# Fitting a nanobody to a conjugal transfer protein

The target, a conjugal transfer protein from Gammaproteobacteria: MTRRVPRIVKLLLLPSCPFSAFADSDAERTALAKIKHEIESLKPLIAEAKAQADSDARVQFQYDWLALDLDRMVLGIQEHLSAPSTQPRSFPPLKGDYRH

The starting nanobody: QVQLVESGGGLVQPRGSLRLSCAASGFTFSNYIMSWYRQAPGKEREMVSTIAPLLDGINYSDSVKGRFTISRDNAKNTVYLHMNSLKPEDTAVYYCNAERGRRNPWGQGTQVTVSS

Predicted complex (target, then binder):
Amino acid sequence: MTRRVPRIVKLLLLPSCPFSAFADSDAERTALAKIKHEIESLKPLIAEAKAQADSDARVQFQYDWLALDLDRMVLGIQEHLSAPSTQPRSFPPLKGDYRH
Amino acid sequence: QVQLVESGGGLVQPRGSLRLSCAASGFTFSNYIMSWYRQAPGKEREMVSTIAPLLDGINYSDSVKGRFTISRDNAKNTVYLHMNSLKPEDTAVYYCNAERGRRNPWGQGTQVTVSS
């Protein structure tokens, strides 16, 4: 006779509802820190693109304005992460249009 | 608490040079976008130059590009504007500005006068 009962069933009974499916402040802060670092990592790519720029082109991309706007985004994220409950501050509008 | 103090303004002849300084206190200077603005009598305040702290962005208005150089010294909490080949149209009060998110303090300004 071949019937035996598996003994590991007890550990399988905690398919608990996902407690982390909601606005987890620590998880959000970790994700924001990653976003900040990814933006900061664009620095060598911007430098490479600028180095390839055709200074004789009719339309010239404004890499320094792009870098400034990215700095503003990074600094805004950093301010949020370092301040527990601050009202967003107004700052100069992003350049936004990088064609010239 | 946060203070910006401009210095180095004065009277200069056309094609002359000046160096403006902006000494900062009361904050972590190295994390601020630093800018120079100017305002001539009867005109709106305009951006002259900006230096970003993290991604090395340096920007100039078209009217000063090639003549002015912005720099910063984080150890001295100071931003500089080296002005060369000055013209009468550069006559203005020059203001230092710092920017980081919600913080945007201004200095009180320093007068630059280029004789005509």

The site is mostly helical, spanning target Ile39 to Ile46 and Asp64 to Ser82, plus a loop from Gln87 to Pro92. Acidic Asp71 lies among hydrophobic Leu68, Leu70, Val74 and Leu75. The nanobody approaches with CDR1 (around position 33), CDR2 (the 50s) and CDR3 (around 100), numbered sequentially rather than by an antibody scheme.

All structures and binding effects here are model predictions, and experiments might disagree.

## 1. Positions 31, 57 and 59

Before I order asparagine 31 to tryptophan, glycine 57 to arginine and asparagine 59 to phenylalanine, tell me: do they hurt binding? Yes, predicted binding suffers. No reliable pose emerges. Asn59 had hydrogen-bonded to target Asp64's backbone, while the other two only grazed the target. Added bulk may be responsible, but we cannot say which mutation matters.

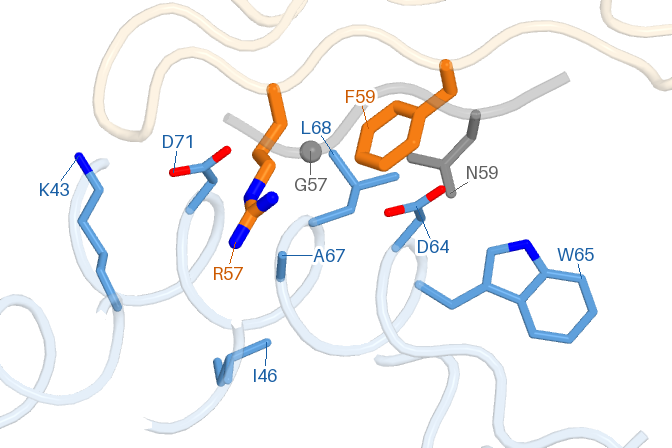
Phe59 and Arg57 near target Asp64, Trp65 and Ala67, with old side chains gray, new ones orange and target residues blue. Here and below, any dashes link polar atoms that lie close in one sampled model; the discussion ignores those that don't recur across predictions.

## 2. Position 55

Would you expect leucine 55 to phenylalanine to help engagement? Yes, predicted binding improves greatly. Leucine touched target Lys43, Leu70 and Asp71. Phenylalanine keeps those contacts and the backbone hydrogen bond to Asp71, and also reaches Ile39, Glu40, Ile46, Ala67 and Val74. Its ring apparently fills a largely hydrophobic pocket between the helices. This becomes the running best.

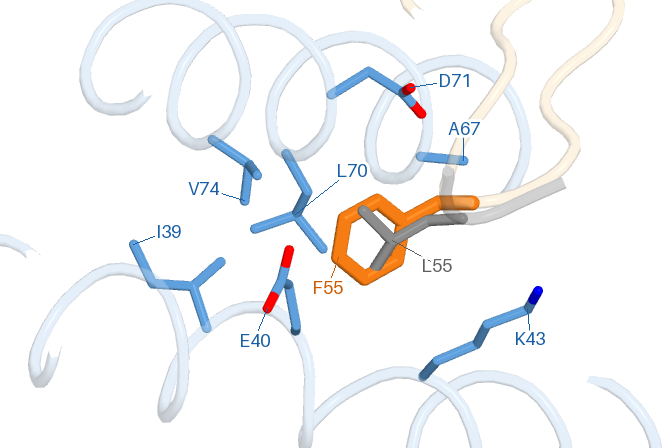
Leucine 55 to phenylalanine among target Ile39, Lys43, Leu70 and Asp71.

## 3. Positions 55, 99 and 100

Tell me if phenylalanine 55 to tryptophan, glutamate 99 to arginine and arginine 100 to tyrosine compromise binding. Yes, severely in the prediction, with no dependable pose. Glu99 and Arg100 had formed salt bridges with target Arg72 and Glu79. Neither replacement offers the complementary charge, and tryptophan may overfill the pocket.

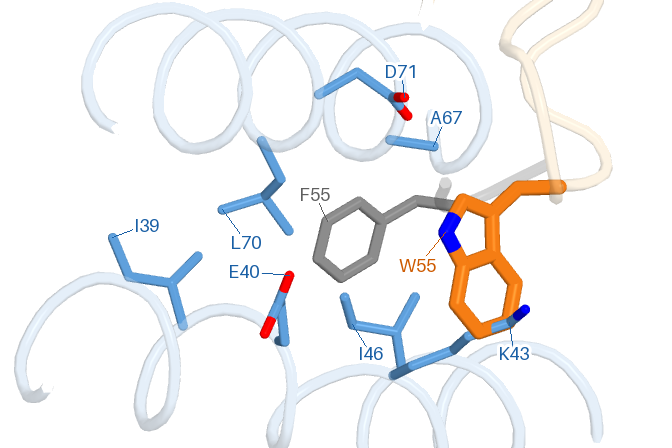
Trp55, laid onto the earlier pose, near target Ile39, Lys43 and Leu70.

## 4. Positions 33, 59 and 100

Do isoleucine 33 to leucine, asparagine 59 to phenylalanine and arginine 100 to leucine hurt? No, they are computed to be essentially neutral. Leu33 keeps target Asp71 and Arg72 but leaves Leu68 and Leu75. Position 59's hydrogen bond and position 100's salt bridge vanish, so neither seems essential. The running best stays.

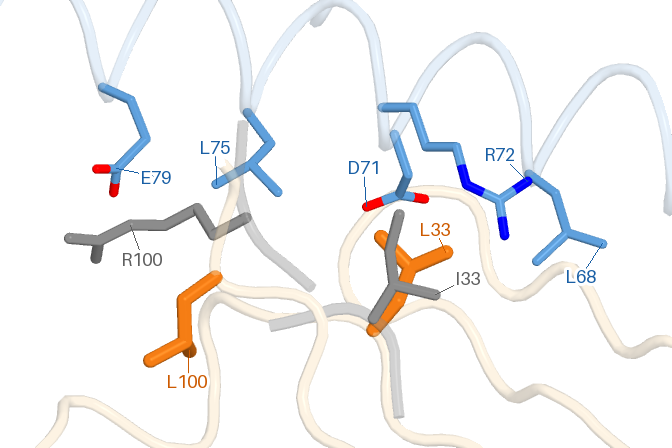
Leu33 and Leu100 near target Asp71, Arg72, Leu75 and Glu79.

## 5. Position 53

Should proline 53 to isoleucine help? No, it is predicted to hinder engagement. Isoleucine retains the contact with target Leu75 and adds a backbone hydrogen bond to Asp71, so contacts don't explain the loss. Perhaps proline's ring holds CDR2 in shape.

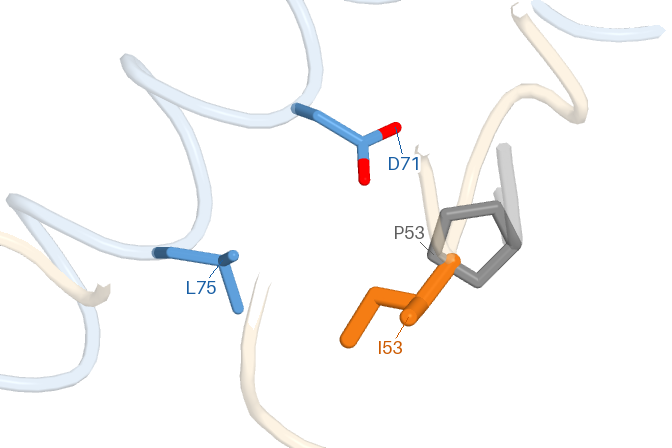
Proline 53 to isoleucine beside target Asp71 and Leu75.

## 6. Position 57

Does glycine 57 to lysine compromise binding? Yes, predicted binding falls sharply, and the model finds no convincing pose. Glycine lay close to target Asp64 and Ala67. A positive charge looks attractive beside an aspartate, but there may be no room for a long side chain.

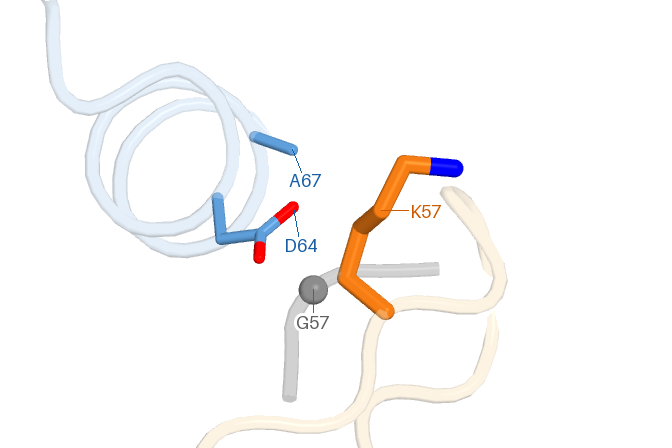
Glycine 57 to lysine near target Asp64 and Ala67.

## 7. Positions 31, 54 and 101

Before I order asparagine 31 to tryptophan, leucine 54 to isoleucine and glycine 101 to arginine, will they hurt? No, they help in the prediction. Asn31 only brushed target Leu75, whereas Trp31 rests against Gln78. Ile54 preserves leucine's contacts, and Arg101 finds no steady partner. Tryptophan's broad surface could explain the gain, though it is not isolated. All three enter the running best.

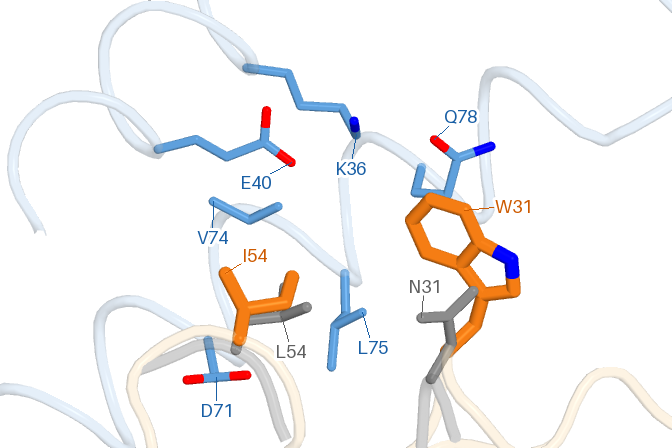
Ile54 and Trp31 with target Asp71, Val74, Leu75 and Gln78.

## 8. Positions 32, 55 and 56

Would you expect tyrosine 32 to tryptophan, phenylalanine 55 to asparagine and aspartate 56 to glutamine to help? No, modelled engagement weakens. The pose shifts, and Asn55 merely skims target Glu40. Gln56 trades a salt bridge with target Lys43 for a backbone hydrogen bond, while neither residue at 32 makes steady contact. The emptied pocket is a likely cause.

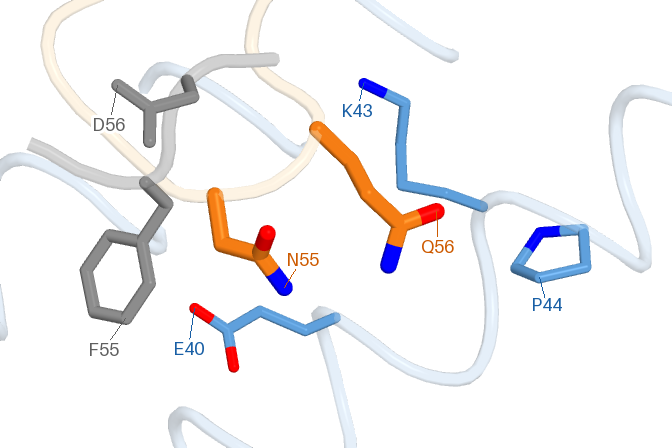
Asn55 and Gln56 near target Glu40 and Lys43, with the old binder laid onto the new pose.

## 9. Position 55

Tell me if phenylalanine 55 to lysine compromises binding. Yes, predicted binding is weaker. Lysine holds none of the ring's contacts, and the nanobody shifts. Burying a charge beside target Ile39, Ile46 and Leu70 is probably too costly.

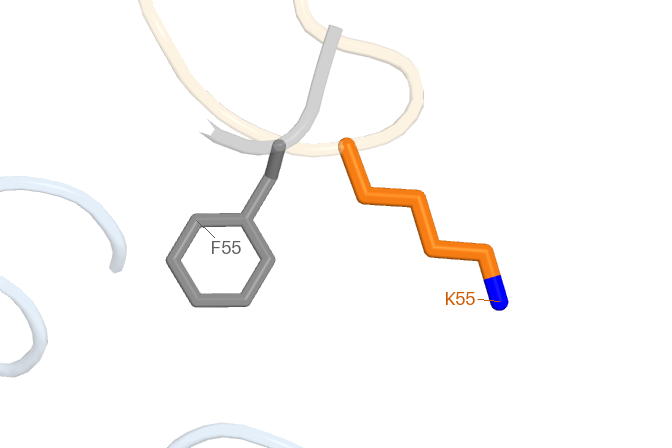
Phenylalanine 55 to lysine, with the old binder laid onto the new pose and no target residue close enough to draw.

## 10. Position 57

Does glycine 57 to alanine hurt? No, it is essentially neutral in the model. Alanine settles against target Ala67 and Leu68, which glycine only grazed, while nanobody Ile58 loses its backbone hydrogen bond to target Asp64. A methyl group seems to fit where lysine does not. The running best keeps glycine.

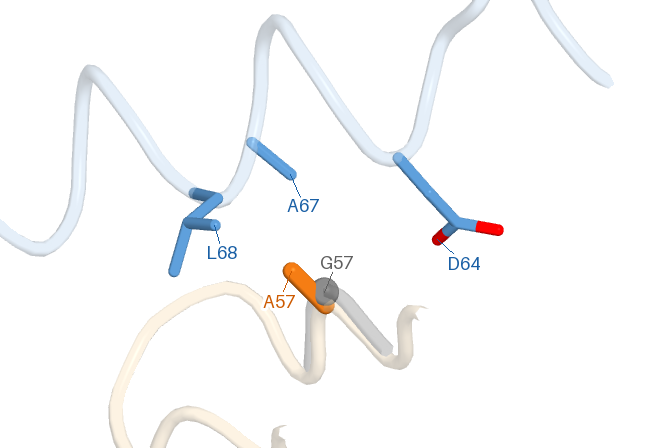
Glycine 57 to alanine beside target Asp64, Ala67 and Leu68.

## 11. Positions 31, 54 and 55

Should tryptophan 31 to asparagine, isoleucine 54 to threonine and phenylalanine 55 to leucine help? No, predicted engagement drops steeply. In a shifted pose, Asn31 leaves target Gln78, Thr54 loses the backbone hydrogen bonds to Lys43 and Asp71, and Leu55 touches only Glu40. Shrinking these side chains together probably leaves too little to anchor the loops.

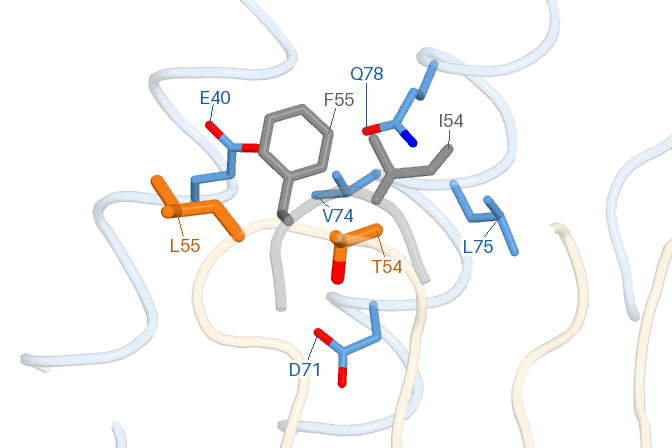
Leu55 and Thr54 near target Glu40, Val74 and Leu75, with the old binder laid onto the new pose.

## 12. Positions 54, 55 and 59

Do isoleucine 54 to phenylalanine, phenylalanine 55 to asparagine and asparagine 59 to threonine compromise binding? Yes, heavily in the prediction, leaving no trustworthy pose. Ile54 had lain against target Val74 and Leu75, and Asn59 made little contact. A ring at 54 apparently cannot replace the one at 55.

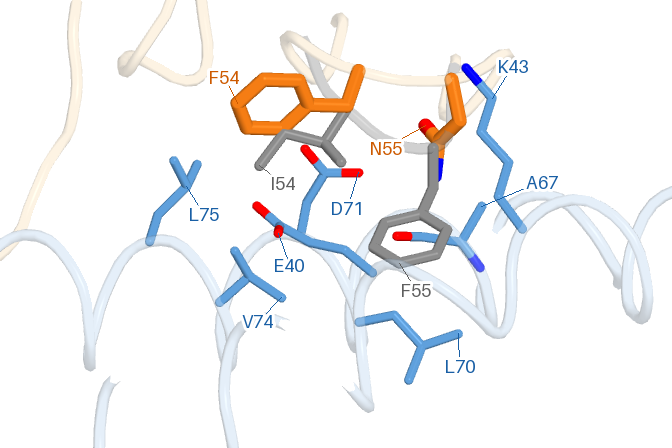
Asn55 and Phe54, laid onto the earlier pose, near target Lys43, Asp71 and Val74.

## 13. Positions 33, 52 and 59

Before I order isoleucine 33 to leucine, alanine 52 to serine and asparagine 59 to serine, will they hurt? No, computed binding improves. Serine 52 adds a hydrogen bond to target Asp71, which alanine only touched. Leu33 exchanges target Leu75 for Arg72, and Ser59 stays peripheral. Nanobody Tyr32 now meets target Leu75 and hydrogen-bonds to Glu79. The new polar bonds plausibly contribute, and all three mutations join the running best.

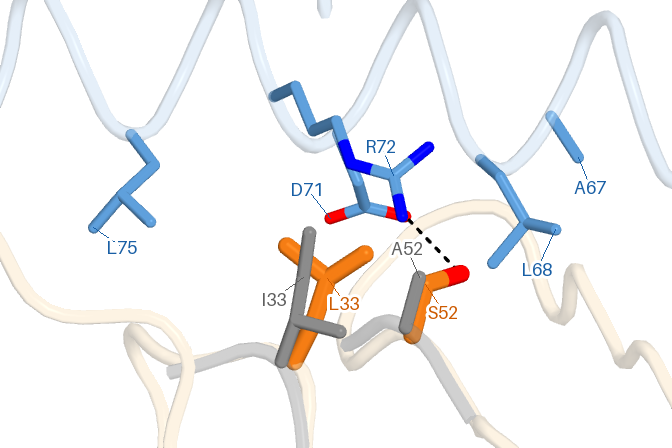
Leu33 and Ser52 beside target Asp71 and Arg72, with the old binder laid onto the new pose.

## 14. Position 58

Would you expect isoleucine 58 to glutamine to help? No, predicted engagement seems unaffected. Both residues make a backbone hydrogen bond with target Asp64, so the side chain probably matters little. Isoleucine stays.

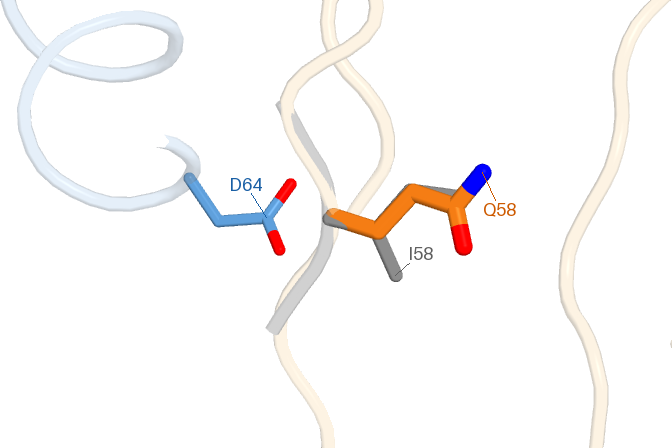
Isoleucine 58 to glutamine beside target Asp64.

## 15. Positions 55, 58 and 99

Tell me if phenylalanine 55 to methionine, isoleucine 58 to phenylalanine and glutamate 99 to asparagine compromise binding. Yes, predicted binding is far weaker. Methionine misses target Ile39, Leu42 and Ile46, and Asn99 loses the salt bridge to Arg72, although Phe58 still bonds to Asp64. Poorer pocket filling and the missing charge may both count.

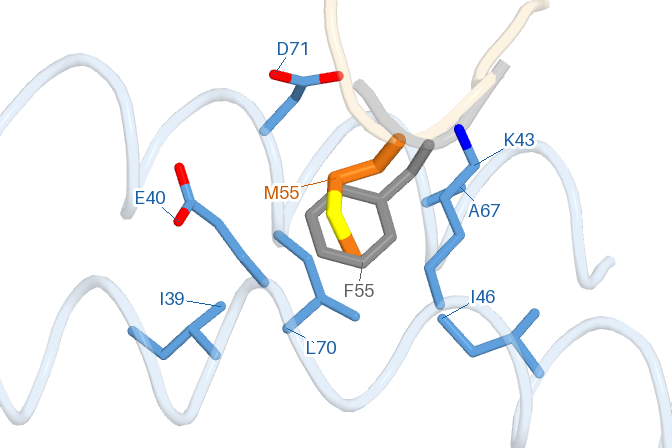
Phenylalanine 55 to methionine among target Ile39, Lys43, Ile46 and Leu70.

## 16. Position 53

Does proline 53 to arginine hurt? Yes, modelled binding suffers greatly. Proline rested against target Asp71, whereas arginine hydrogen-bonds to Gln78 and makes a backbone bond with Asp71. Nanobody Arg101 also comes near target Arg89, a possible repulsion. As with isoleucine, losing proline's rigidity may outweigh new bonds.

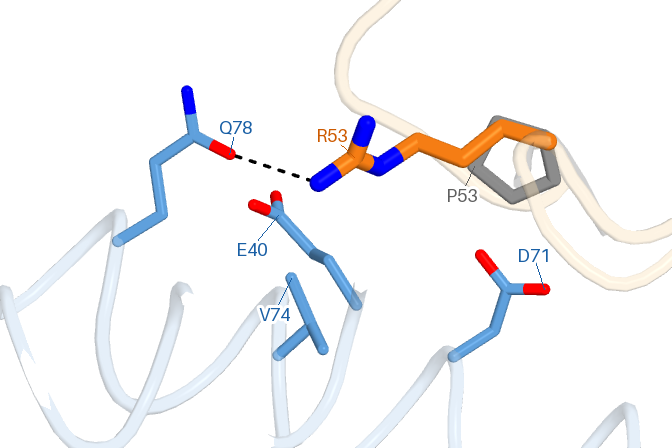
Proline 53 to arginine near target Asp71 and Gln78.

## 17. Positions 33, 53 and 59

Should leucine 33 to phenylalanine, proline 53 to tyrosine and serine 59 to asparagine help? No, they are predicted to hinder engagement severely. Phe33 adds target Leu68 and Leu75, Asn59 meets Leu68, and Tyr53 makes a backbone bond with Asp71. But nanobody Trp31 loses target Gln78 and Ser82, and Tyr32 its bond to Glu79. Removing proline is again a suspect, though not isolated.

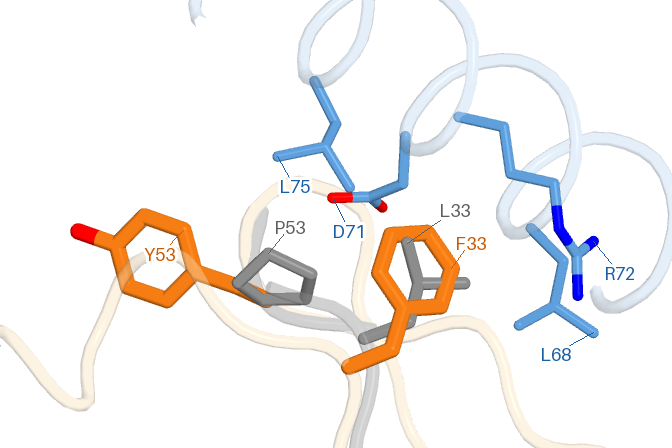
Phe33 and Tyr53 near target Leu68, Asp71, Arg72 and Leu75.

## What this target wants

The best design overall is variant 13, with far better predicted binding than the start: QVQLVESGGGLVQPRGSLRLSCAASGFTFSWYLMSWYRQAPGKEREMVSTISPIFDGISYSDSVKGRFTISRDNAKNTVYLHMNSLKPEDTAVYYCNAERRRRNPWGQGTQVTVSS

It carries Trp31, Leu33, Ser52, Ile54, Phe55, Ser59 and Arg101, the last now touching target Glu79, Gln87 and Phe91.

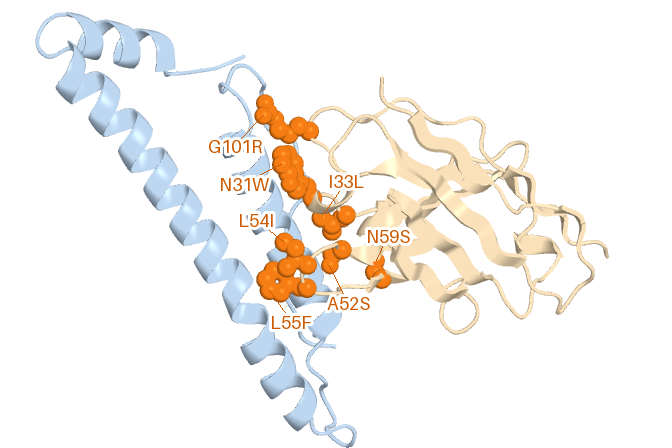
The final complex, with the target pale blue, the nanobody pale orange and side chains that differ from the start as orange spheres.

Above all, the predictions favor phenylalanine at nanobody position 55, filling the pocket lined by target Ile39, Leu42, Ile46 and Leu70. Around it they favor proline at 53, an aliphatic residue at 54, and glycine or alanine at 57. With less certainty, they favor Ser52 bonding to target Asp71, aromatic residues at 31 and 32 along Gln78 and Glu79, and acidic Asp56 and Glu99 opposite Lys43 and Arg72. Positions 58 and 59 appear more tolerant.

They argue against polar or charged residues at 55, long side chains at 57, and replacing Pro53, even when the replacement adds hydrogen bonds.